# Mutating a nanobody against a Pirellulimonas nuda helix-turn-helix protein

The target was a helix-turn-helix domain protein from Pirellulimonas nuda.

Target sequence: MTVQPFTAMATALEELIAELRGVAERSRASLLDADDFAIELRCSTREIRRMDQAGLVPRPLRLGSKVRWRRDEVENWLRAGAPARPEWETLTAQKYGRPGGRP

Starting nanobody, numbered sequentially: QVQLVESGGGLVQAGGSLRLSCAASGFTSSIQSMGWYRQAPGKEREFVAAIAWDIGSQYYADSVKGRFTISRDNAKNTVYLQMNSLKPEDTAVYYCAVFSEDYYDPSAFEYYWGQGTQVTVSS

Modelled complex:
């Protein structure tokens, strides 16, 4: 007969889960690794890496040994018809960058 | 109210030249680049050339490198395509494109397309 303590605990747990989902969504929304990118394209992670080496996807950020793509760039790139890297870099030179803009 | 006005298309003999122009008006958002695409009958639209609007860097499809030159006049919001040494394979409808920030969401982009201008290269 301790319904109030159980109900309060369940509500607190629901709020924590919602908060953790928000954190996860913000994390996932910011940067994608190759596994995340593969999910977006419905292909294998190996295919993402092959396309990166072939210049068929946007140029990633390299954070030490880590390879990441900006989610907003991937979404814009898809809306643009998934152009190859040299075309994409010309289209977006002013916006995404030119810090590593090697052909 | 965004408008792209293309001109300069026509019929030309192989080996000849044409100059396409496209004037852009009505843009209130940031133009990132302008370019040219083409579509031949029965084929998908293909990239021809683009120029980054402020910094002027250019990129060409392999099939037109050395024959076509893209340039711009920022004051007139106009992009040009000088087409030299034309081949029958260049026959297509040529579309001007503007790649711009979306008006309501500057983190997104929109293409704007002209109506196209016909280029016909006879052998």
């Amino acid at each position: 007969m301790t319904v109030q303590p159980f109900t309060a605990m369940a509500t607190a747990l629901e709020e924590l889960i919602a908060e953790l989902r928000g954190v996860a969504e913000r994390s996932r929304a910011s940067l994608l690794d190759a596994d995340d990118f593969a999910i977006e394209l419905r292909c294998s992670t190996r295919e993402i890496r092959r396309m990166d080496q072939a210049g068929l996807v946007p140029r990633p950020l390299r954070l030490g040994s880590k390879v990441r793509w900006r989610r907003d760039e991937v979404e814009n790139w898809l809306r643009a018809g998934a152009p190859a890297r040299p075309e994409w870099e010309t289209l977006t030179a002013q916006k995404y960058g030119r810090p590593g803009g090697r052909p | 109210q965004v408008q792209l006005v293309e001109s300069g298309g026509g019929l030309v003999q192989a080996g000849g030249s044409l100059r396409l122009s496209c004037a852009a008006s009505g843009f209130t958002s940031s133009i990132q680049s302008m370019g040219w695409y083409r579509q031949a009958p029965g084929k998908e639209r293909e990239f021809v050339a683009a120029i980054a609007w402020d910094i002027g860097s250019q990129y060409y499809a392999d099939s037109v490198k050395g024959r076509f030159t893209i340039s711009r006049d920022n004051a007139k919001n106009t992009v040009y395509l000088q087409m030299n040494s034309l081949k029958p394979e260049d026959t297509a409808v040529y579309y001007c494109a503007v790649f711009s920030e979306d008006y309501y969401d500057p983190s997104a982009f929109e293409y704007y397309w002209g109506q196209g201008t016909q280029v016909t290269v006879s052998s």

All structures and effects on binding were computed with a model, not measured.

1. F109L, in CDR3, gave a large predicted gain over the starting design. Phe109 had packed against target Asn76, Thr92, Lys95 and Tyr96. Leucine kept only Asn76 and Lys95, but added a backbone hydrogen bond to Asn76, perhaps because a smaller hydrophobic side chain let the loop settle closer. This variant became the template, the best design so far and the base for further mutations.

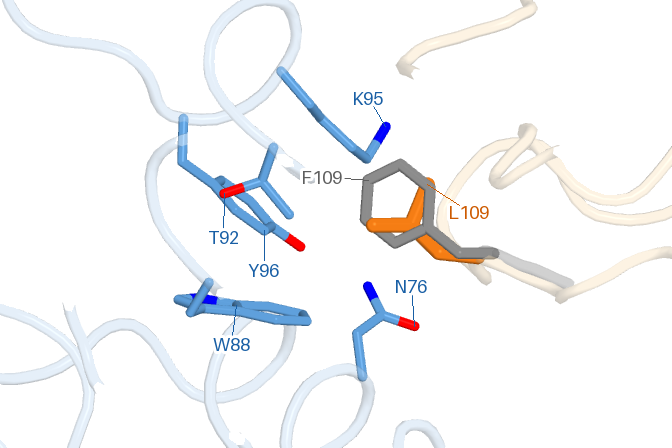
F109L, with the old side chain in gray, the new one in orange, and target Asn76, Trp88, Thr92, Lys95 and Tyr96 in blue. Here and below, any dashes link polar atoms that lie close in one sampled model; only those that persist from model to model count as bonds in the text.

2. A108P, next door in CDR3, was predicted to be very damaging and was dropped. Alanine and proline both only grazed target Asn76 and Arg79, so the local contacts offered no explanation. Farther away, binder Ile31 lost its backbone hydrogen bond to target Gln94. Proline restricts the backbone and may have strained the loop.

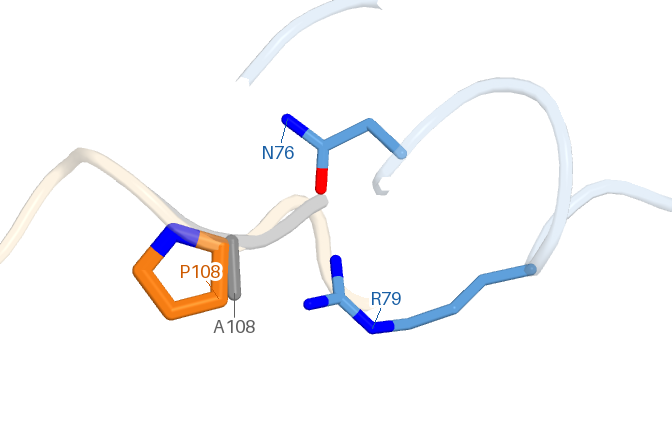
A108P beside target Asn76 and Arg79.

3. With Y111R in CDR3, the nanobody was expected to be a stronger binder. Tyr111 had rested against target Ala80; arginine kept that packing and also hydrogen-bonded to the Ala80 backbone. A long, flexible donor is well suited to reaching a carbonyl, which may explain the gain. The backbone bond from binder Ile31 to target Gln94 was lost here too, so it appeared dispensable. This variant became the template.

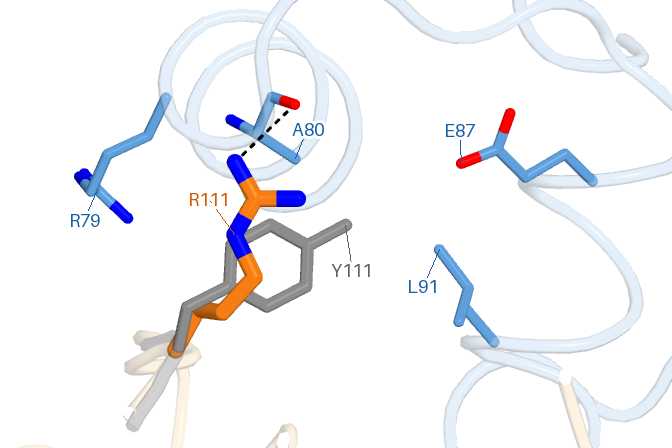
Y111R with target Arg79, Ala80, Glu87 and Leu91.

4. Q32N, in CDR1, left predicted binding about the same. Gln32 had hydrogen-bonded to the backbone of target Lys95, whereas asparagine, shorter by a methylene, only brushed Leu91, Gln94 and Lys95. Binder Asp54 gained a hydrogen bond to target Gln94, possibly offsetting the loss. The template kept glutamine.

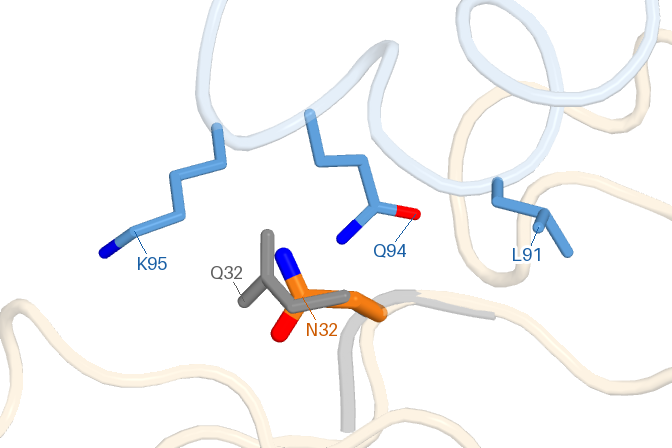
Q32N near target Leu91, Gln94 and Lys95.

5. Q32N+D54I+F99L, spanning all three CDRs, produced a large predicted loss and was discarded. The variant could not be placed reliably on the target, so its contacts were unknown. In the template, Gln32 bonded to the backbone of target Lys95, Asp54 held Gln94 through packing and a backbone hydrogen bond, and Phe99 lay against Ala80, Trp88 and Leu91. Since Q32N alone had been neutral, the cause probably lay in the other mutations or in the combination.

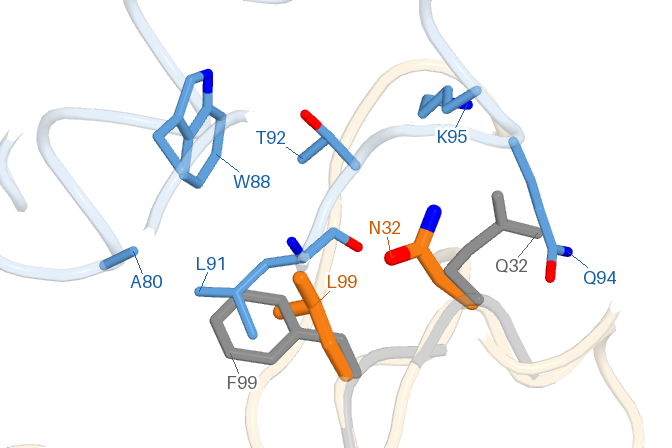
F99L and Q32N overlaid on the template's pose, with target Ala80, Trp88, Leu91, Gln94 and Lys95.

6. W53I, in CDR2, was predicted to be tolerated, with no real change. Residue 53 bonded to target Gln94 through its backbone before and after, suggesting that the indole contributed little. Binder Ala52 picked up packing against Gln94, and binder Asp54 a hydrogen bond to it, without evident benefit. The template stayed as it was.

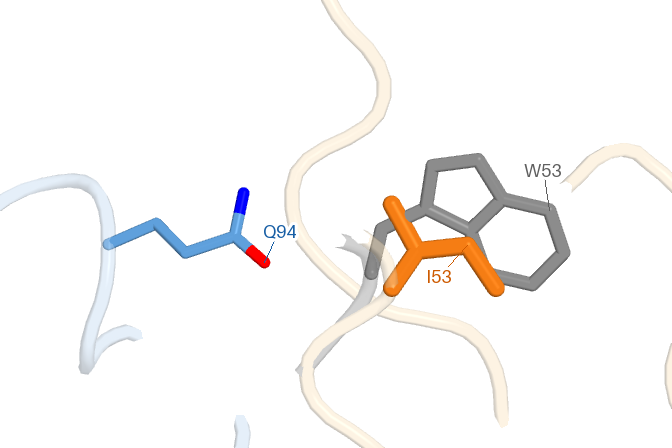
W53I next to target Gln94.

7. The W53I+S57P+R111L variant was expected to be a much weaker binder and was set aside. No dependable binding mode emerged. In the template's CDR2, Trp53 made its backbone bond to target Gln94, and Ser57 skimmed Thr90 and Ala93. A leucine side chain at binder position 111 could not reproduce arginine's hydrogen bond to target Ala80, but this variant did not separate that cost from any effect of the proline.

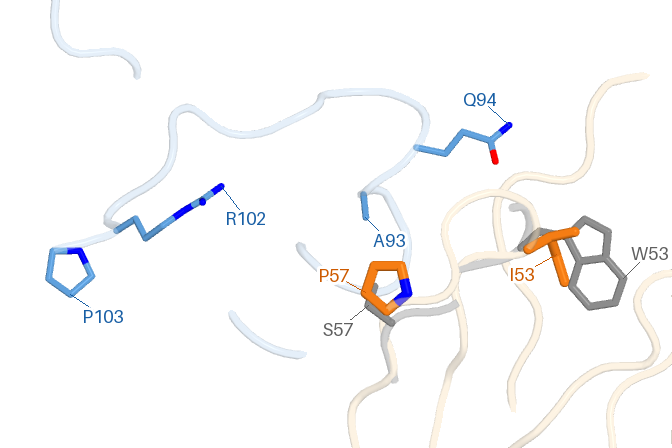
S57P and W53I with target Ala93, Gln94, Arg102 and Pro103.

8. I31L+Q32W+A52Y, in CDR1 and CDR2, was predicted to be severely damaging, and the template was retained. Binder Ile31 had been in marginal contact with target Gln94, as had Ala52 with Thr90, Ala93 and Gln94, while Gln32 bonded to the Lys95 backbone. The new complex was too uncertain to read. Large aromatic rings so near the target helix may have crowded it, though neither was tested alone.

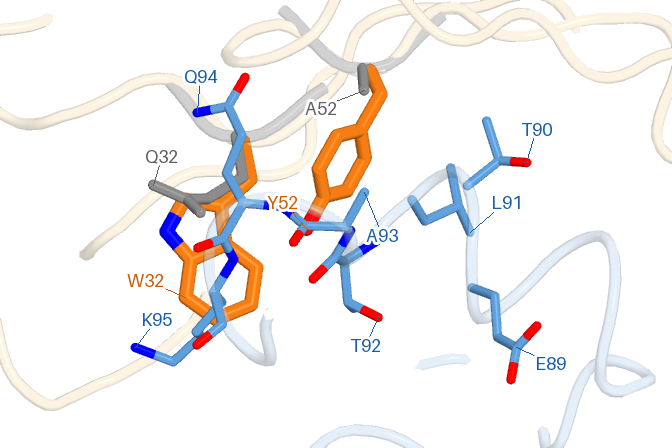
Q32W and A52Y superimposed on the template's pose, along target residues Glu89 to Lys95.

9. Q58L, in CDR2, brought neither a predicted gain nor a loss and was not adopted. Leucine, like glutamine, made only glancing contact with target Thr90, and binder Asp54 again acquired a hydrogen bond to target Gln94. Polarity seemed to matter little at this peripheral position.

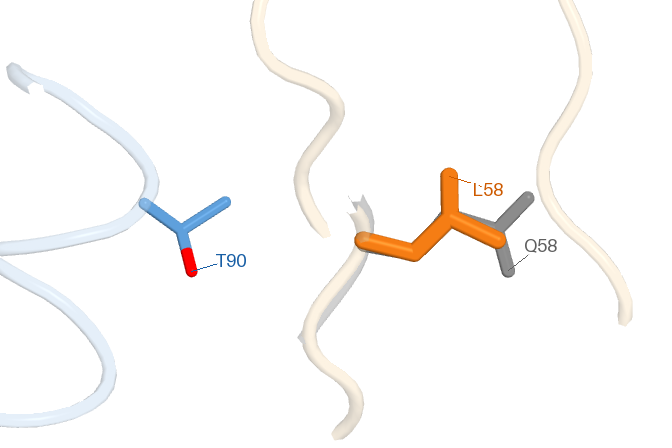
Q58L beside target Thr90.

10. For Q32V+A52T+W53L, in CDR1 and CDR2, the predicted loss was large, and none of the mutations was kept. The nanobody found no convincing position on the target. Valine lacked the amide with which binder Gln32 reached the backbone of target Lys95, and a branched threonine may have fitted poorly where Ala52 approached target Thr90, Ala93 and Gln94. Residue 53 was a less likely culprit, since it bonded through its backbone and had accepted isoleucine.

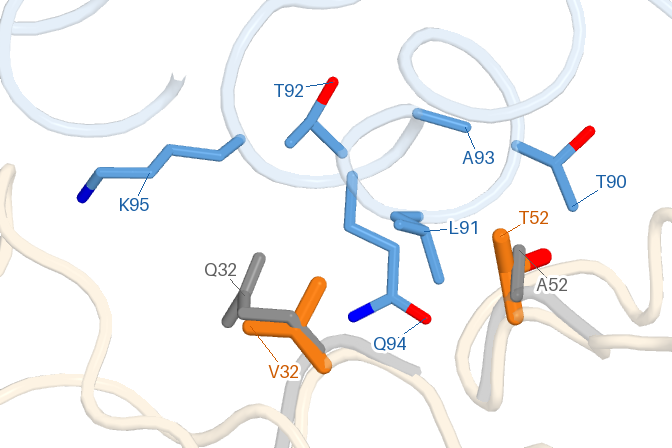
Q32V and A52T laid onto the template's pose, facing target residues Thr90 to Lys95.

11. Q32L+S33T+Y59Q, also in CDR1 and CDR2, was expected to make a far weaker binder and went no further. Beyond the Gln32 bond to target Lys95, it put at risk Ser33, which packed against target Leu91 and bonded to its backbone, and Tyr59, which covered target Pro86, Glu87 and Thr90. Glutamine would be a poor replacement for that broad ring, but without a trustworthy structure or separate mutations, the blame could not be assigned.

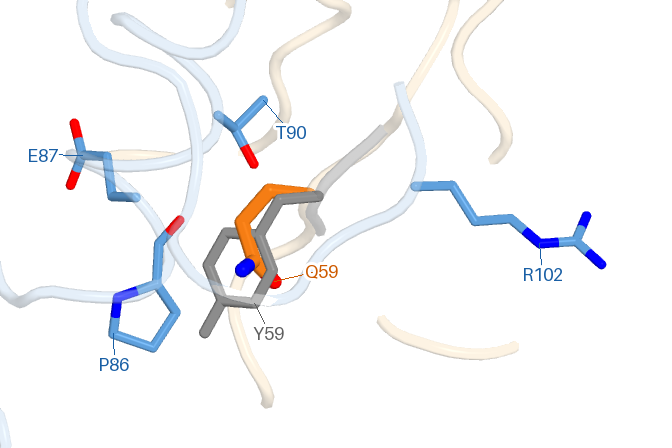
Y59Q with target Pro86, Glu87, Thr90 and Arg102.

12. S33E+S107R+L109Q, in CDR1 and CDR3, led to a steep predicted loss and was rejected. Its binding geometry was unresolved. Glutamate put a long, charged side chain where Ser33 had met target Leu91, and glutamine replaced the leucine that packed against target Asn76 and Lys95. Binder residues 107 and 109 had both made backbone hydrogen bonds to Asn76, so either loop could have been disturbed.

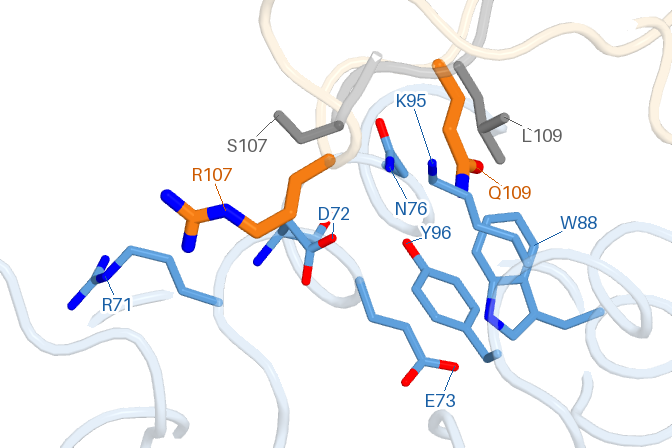
L109Q and S107R overlaid on the template's pose, near target Asp72, Glu73, Asn76, Lys95 and Tyr96.

13. S33D alone, in CDR1, was predicted to be highly damaging. Serine had packed against target Leu91 and hydrogen-bonded to its backbone; with aspartate, the complex could no longer be modelled with confidence. A carboxylate cannot donate a hydrogen bond as a hydroxyl does, and it would probably be costly to bury beside a leucine and a backbone carbonyl. The template kept Ser33.

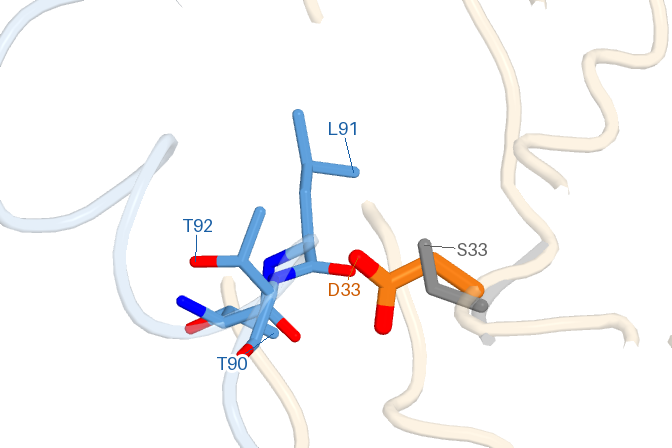
S33D placed on the template's pose, with target Thr90, Leu91 and Thr92.

14. S33G+I55Q+R111N, with a mutation in each CDR, gave a large predicted loss and was not carried forward. There was no reliable complex to inspect. Glycine removed the hydroxyl facing target Leu91, glutamine replaced the hydrophobic Ile55 that lay against target Ala93 and Gln94, and asparagine was probably too short to copy the bond from Arg111 to target Ala80. Any of these could have contributed.

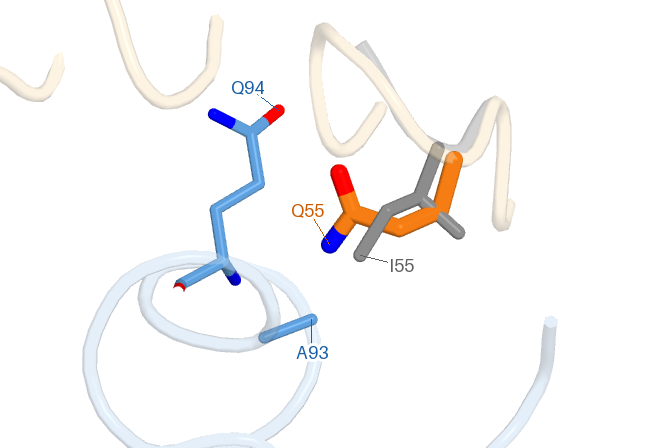
I55Q superimposed on the template's pose, beside target Ala93 and Gln94.

15. Y103D, in CDR3, was predicted to be essentially neutral. Neither residue made persistent contact with the target, which probably explains why so drastic a chemical change was tolerated. Target Gln94 gained hydrogen bonds with binder Asp54 and the backbone of binder Ile31, but no advantage followed, and the template was unchanged.

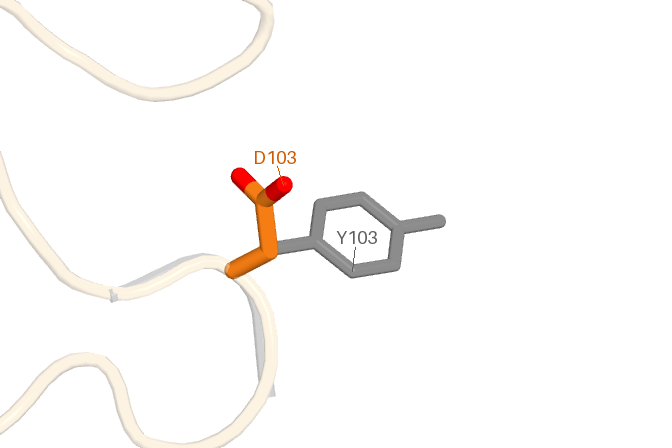
Y103D, with no target residue close enough to be drawn.

16. With A50Q+I55S+S107E, in CDR2 and CDR3, the nanobody was expected to be a much weaker binder, so the template stood. Ala50 had lightly touched target Thr90 and Leu91, Ile55 had packed against Ala93 and Gln94, and the Ser107 backbone had bonded to Asn76. The variant's own placement was uncertain. Added bulk at 50, lost packing at 55 and a negative charge near target Asp72 and Glu73 were all plausible causes.

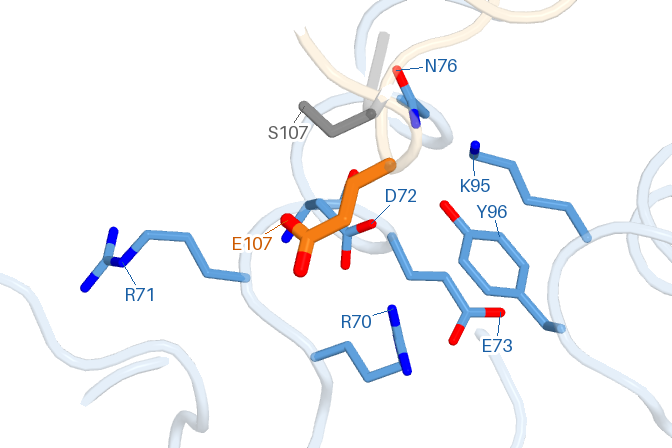
S107E laid onto the template's pose, with target Arg71, Asp72, Glu73, Asn76 and Lys95.

17. W53I+S57P+F99L, in CDR2 and CDR3, gave a predicted gain and became the template. Ile53 kept the backbone bond to target Gln94, Pro57 grazed Thr90 and Gly100 instead of Thr90 and Ala93, and Leu99 held Leu91 while giving up Ala80 and Trp88. Binder Tyr37 gained packing against target Glu87, and Asp54 a hydrogen bond to Gln94, but Arg111 lost its hold on Ala80. The nanobody may have reseated slightly, though no single mutation could be credited. In hindsight, the result pointed to R111L in variant 7 and D54I in variant 5 as the likelier liabilities.

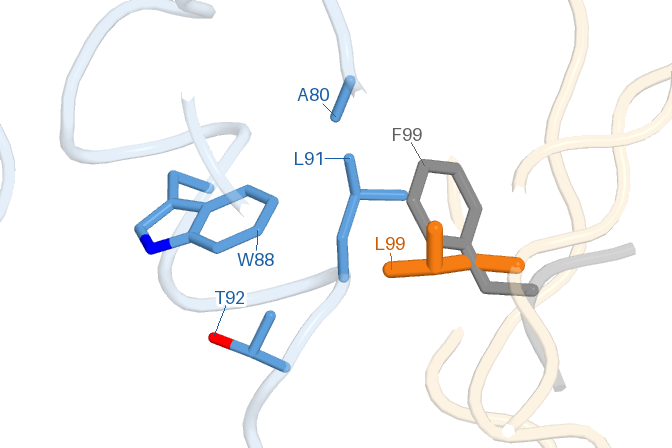
F99L with target Ala80, Trp88, Leu91 and Thr92.

18. I51V+E101Q+L109Y, in CDR2 and CDR3, was predicted to be strongly damaging and was discarded. It yielded no credible arrangement with the target. Ile51 had scarcely reached target Thr90, so the other mutations looked more suspect. Glutamine removed the charge behind the salt bridge from Glu101 to target Lys95, and tyrosine returned an aromatic ring to the site against target Asn76 and Lys95, where leucine had outperformed phenylalanine.

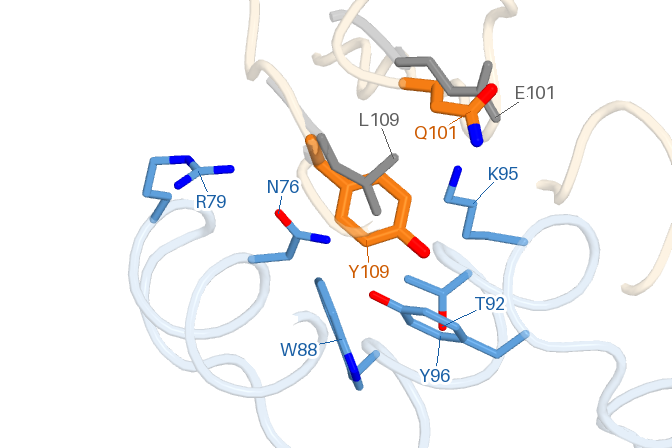
L109Y and E101Q overlaid on the template's pose, with target Asn76, Arg79, Thr92, Lys95 and Tyr96.

19. A52K, in CDR2, caused a large predicted loss and was not kept. Alanine had sat just within reach of target Thr90, Ala93 and Gln94, whereas the lysine variant had no well-defined binding mode. Those light contacts may have marked a narrow gap with no room for a long, charged side chain, consistent with the losses in the variants carrying tyrosine or threonine there.

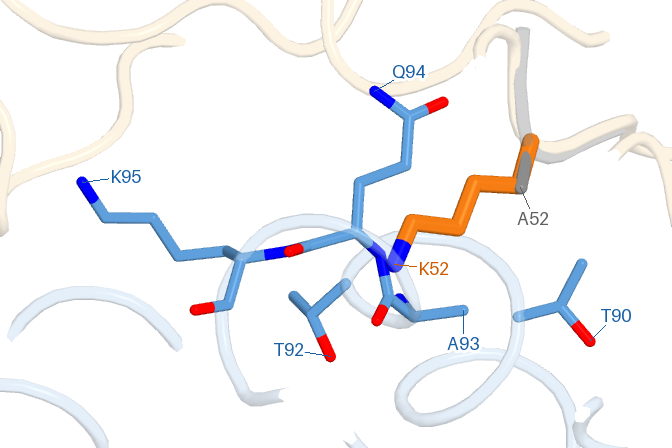
A52K placed on the template's pose, near target Thr90, Ala93, Gln94 and Lys95.

The best design overall was variant 17, which carried W53I+S57P+F99L+F109L+Y111R relative to the start. It was expected to be a much stronger binder than the starting nanobody, and its interface was predicted with moderate confidence.

Final sequence: QVQLVESGGGLVQAGGSLRLSCAASGFTSSIQSMGWYRQAPGKEREFVAAIAIDIGPQYYADSVKGRFTISRDNAKNTVYLQMNSLKPEDTAVYYCAVLSEDYYDPSALERYWGQGTQVTVSS

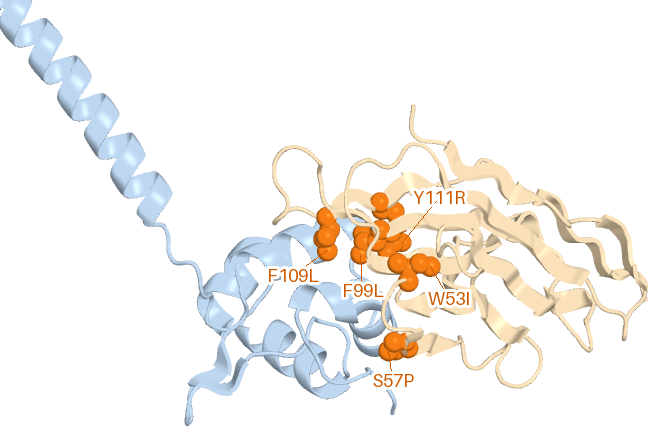
The whole final complex, with the target in pale blue, the binder in pale orange and the side chains that differ from the start as orange spheres.

The predictions favored a binder that gripped the target's helical stretch from Pro86 to Tyr96. Binder Tyr37, Phe47 and Tyr59 supplied aromatic packing around target Glu87, while Gln32 and Ser33 offered hydrogen bonds to the backbone of target Lys95 and Leu91, respectively. Target Gln94 was held by the binder's backbone at 53 and 54, the polar Asp54 side chain and the hydrophobic Ile55. In CDR3, the backbone at 106, 107 and 109 bonded to target Lys95 or Asn76, and the acidic Glu101 and Glu110 paired with target Lys95 and Arg79. Many of these roles rested on modelled contacts rather than isolated mutations.

The clearest predicted preferences in the binder were leucine over phenylalanine at 109, arginine over tyrosine at 111 (although its contacts did not persist), serine at 33 and a small residue at 52. Ile53, Pro57 and Leu99 were favored as a set, and positions 58 and 103 tolerated the mutations tried. The predictions argued against an acid at 33, lysine at 52 and proline at 108, and, less certainly, against hydrophobic replacements for Asp54 or Arg111 and removal of the charge on Glu101.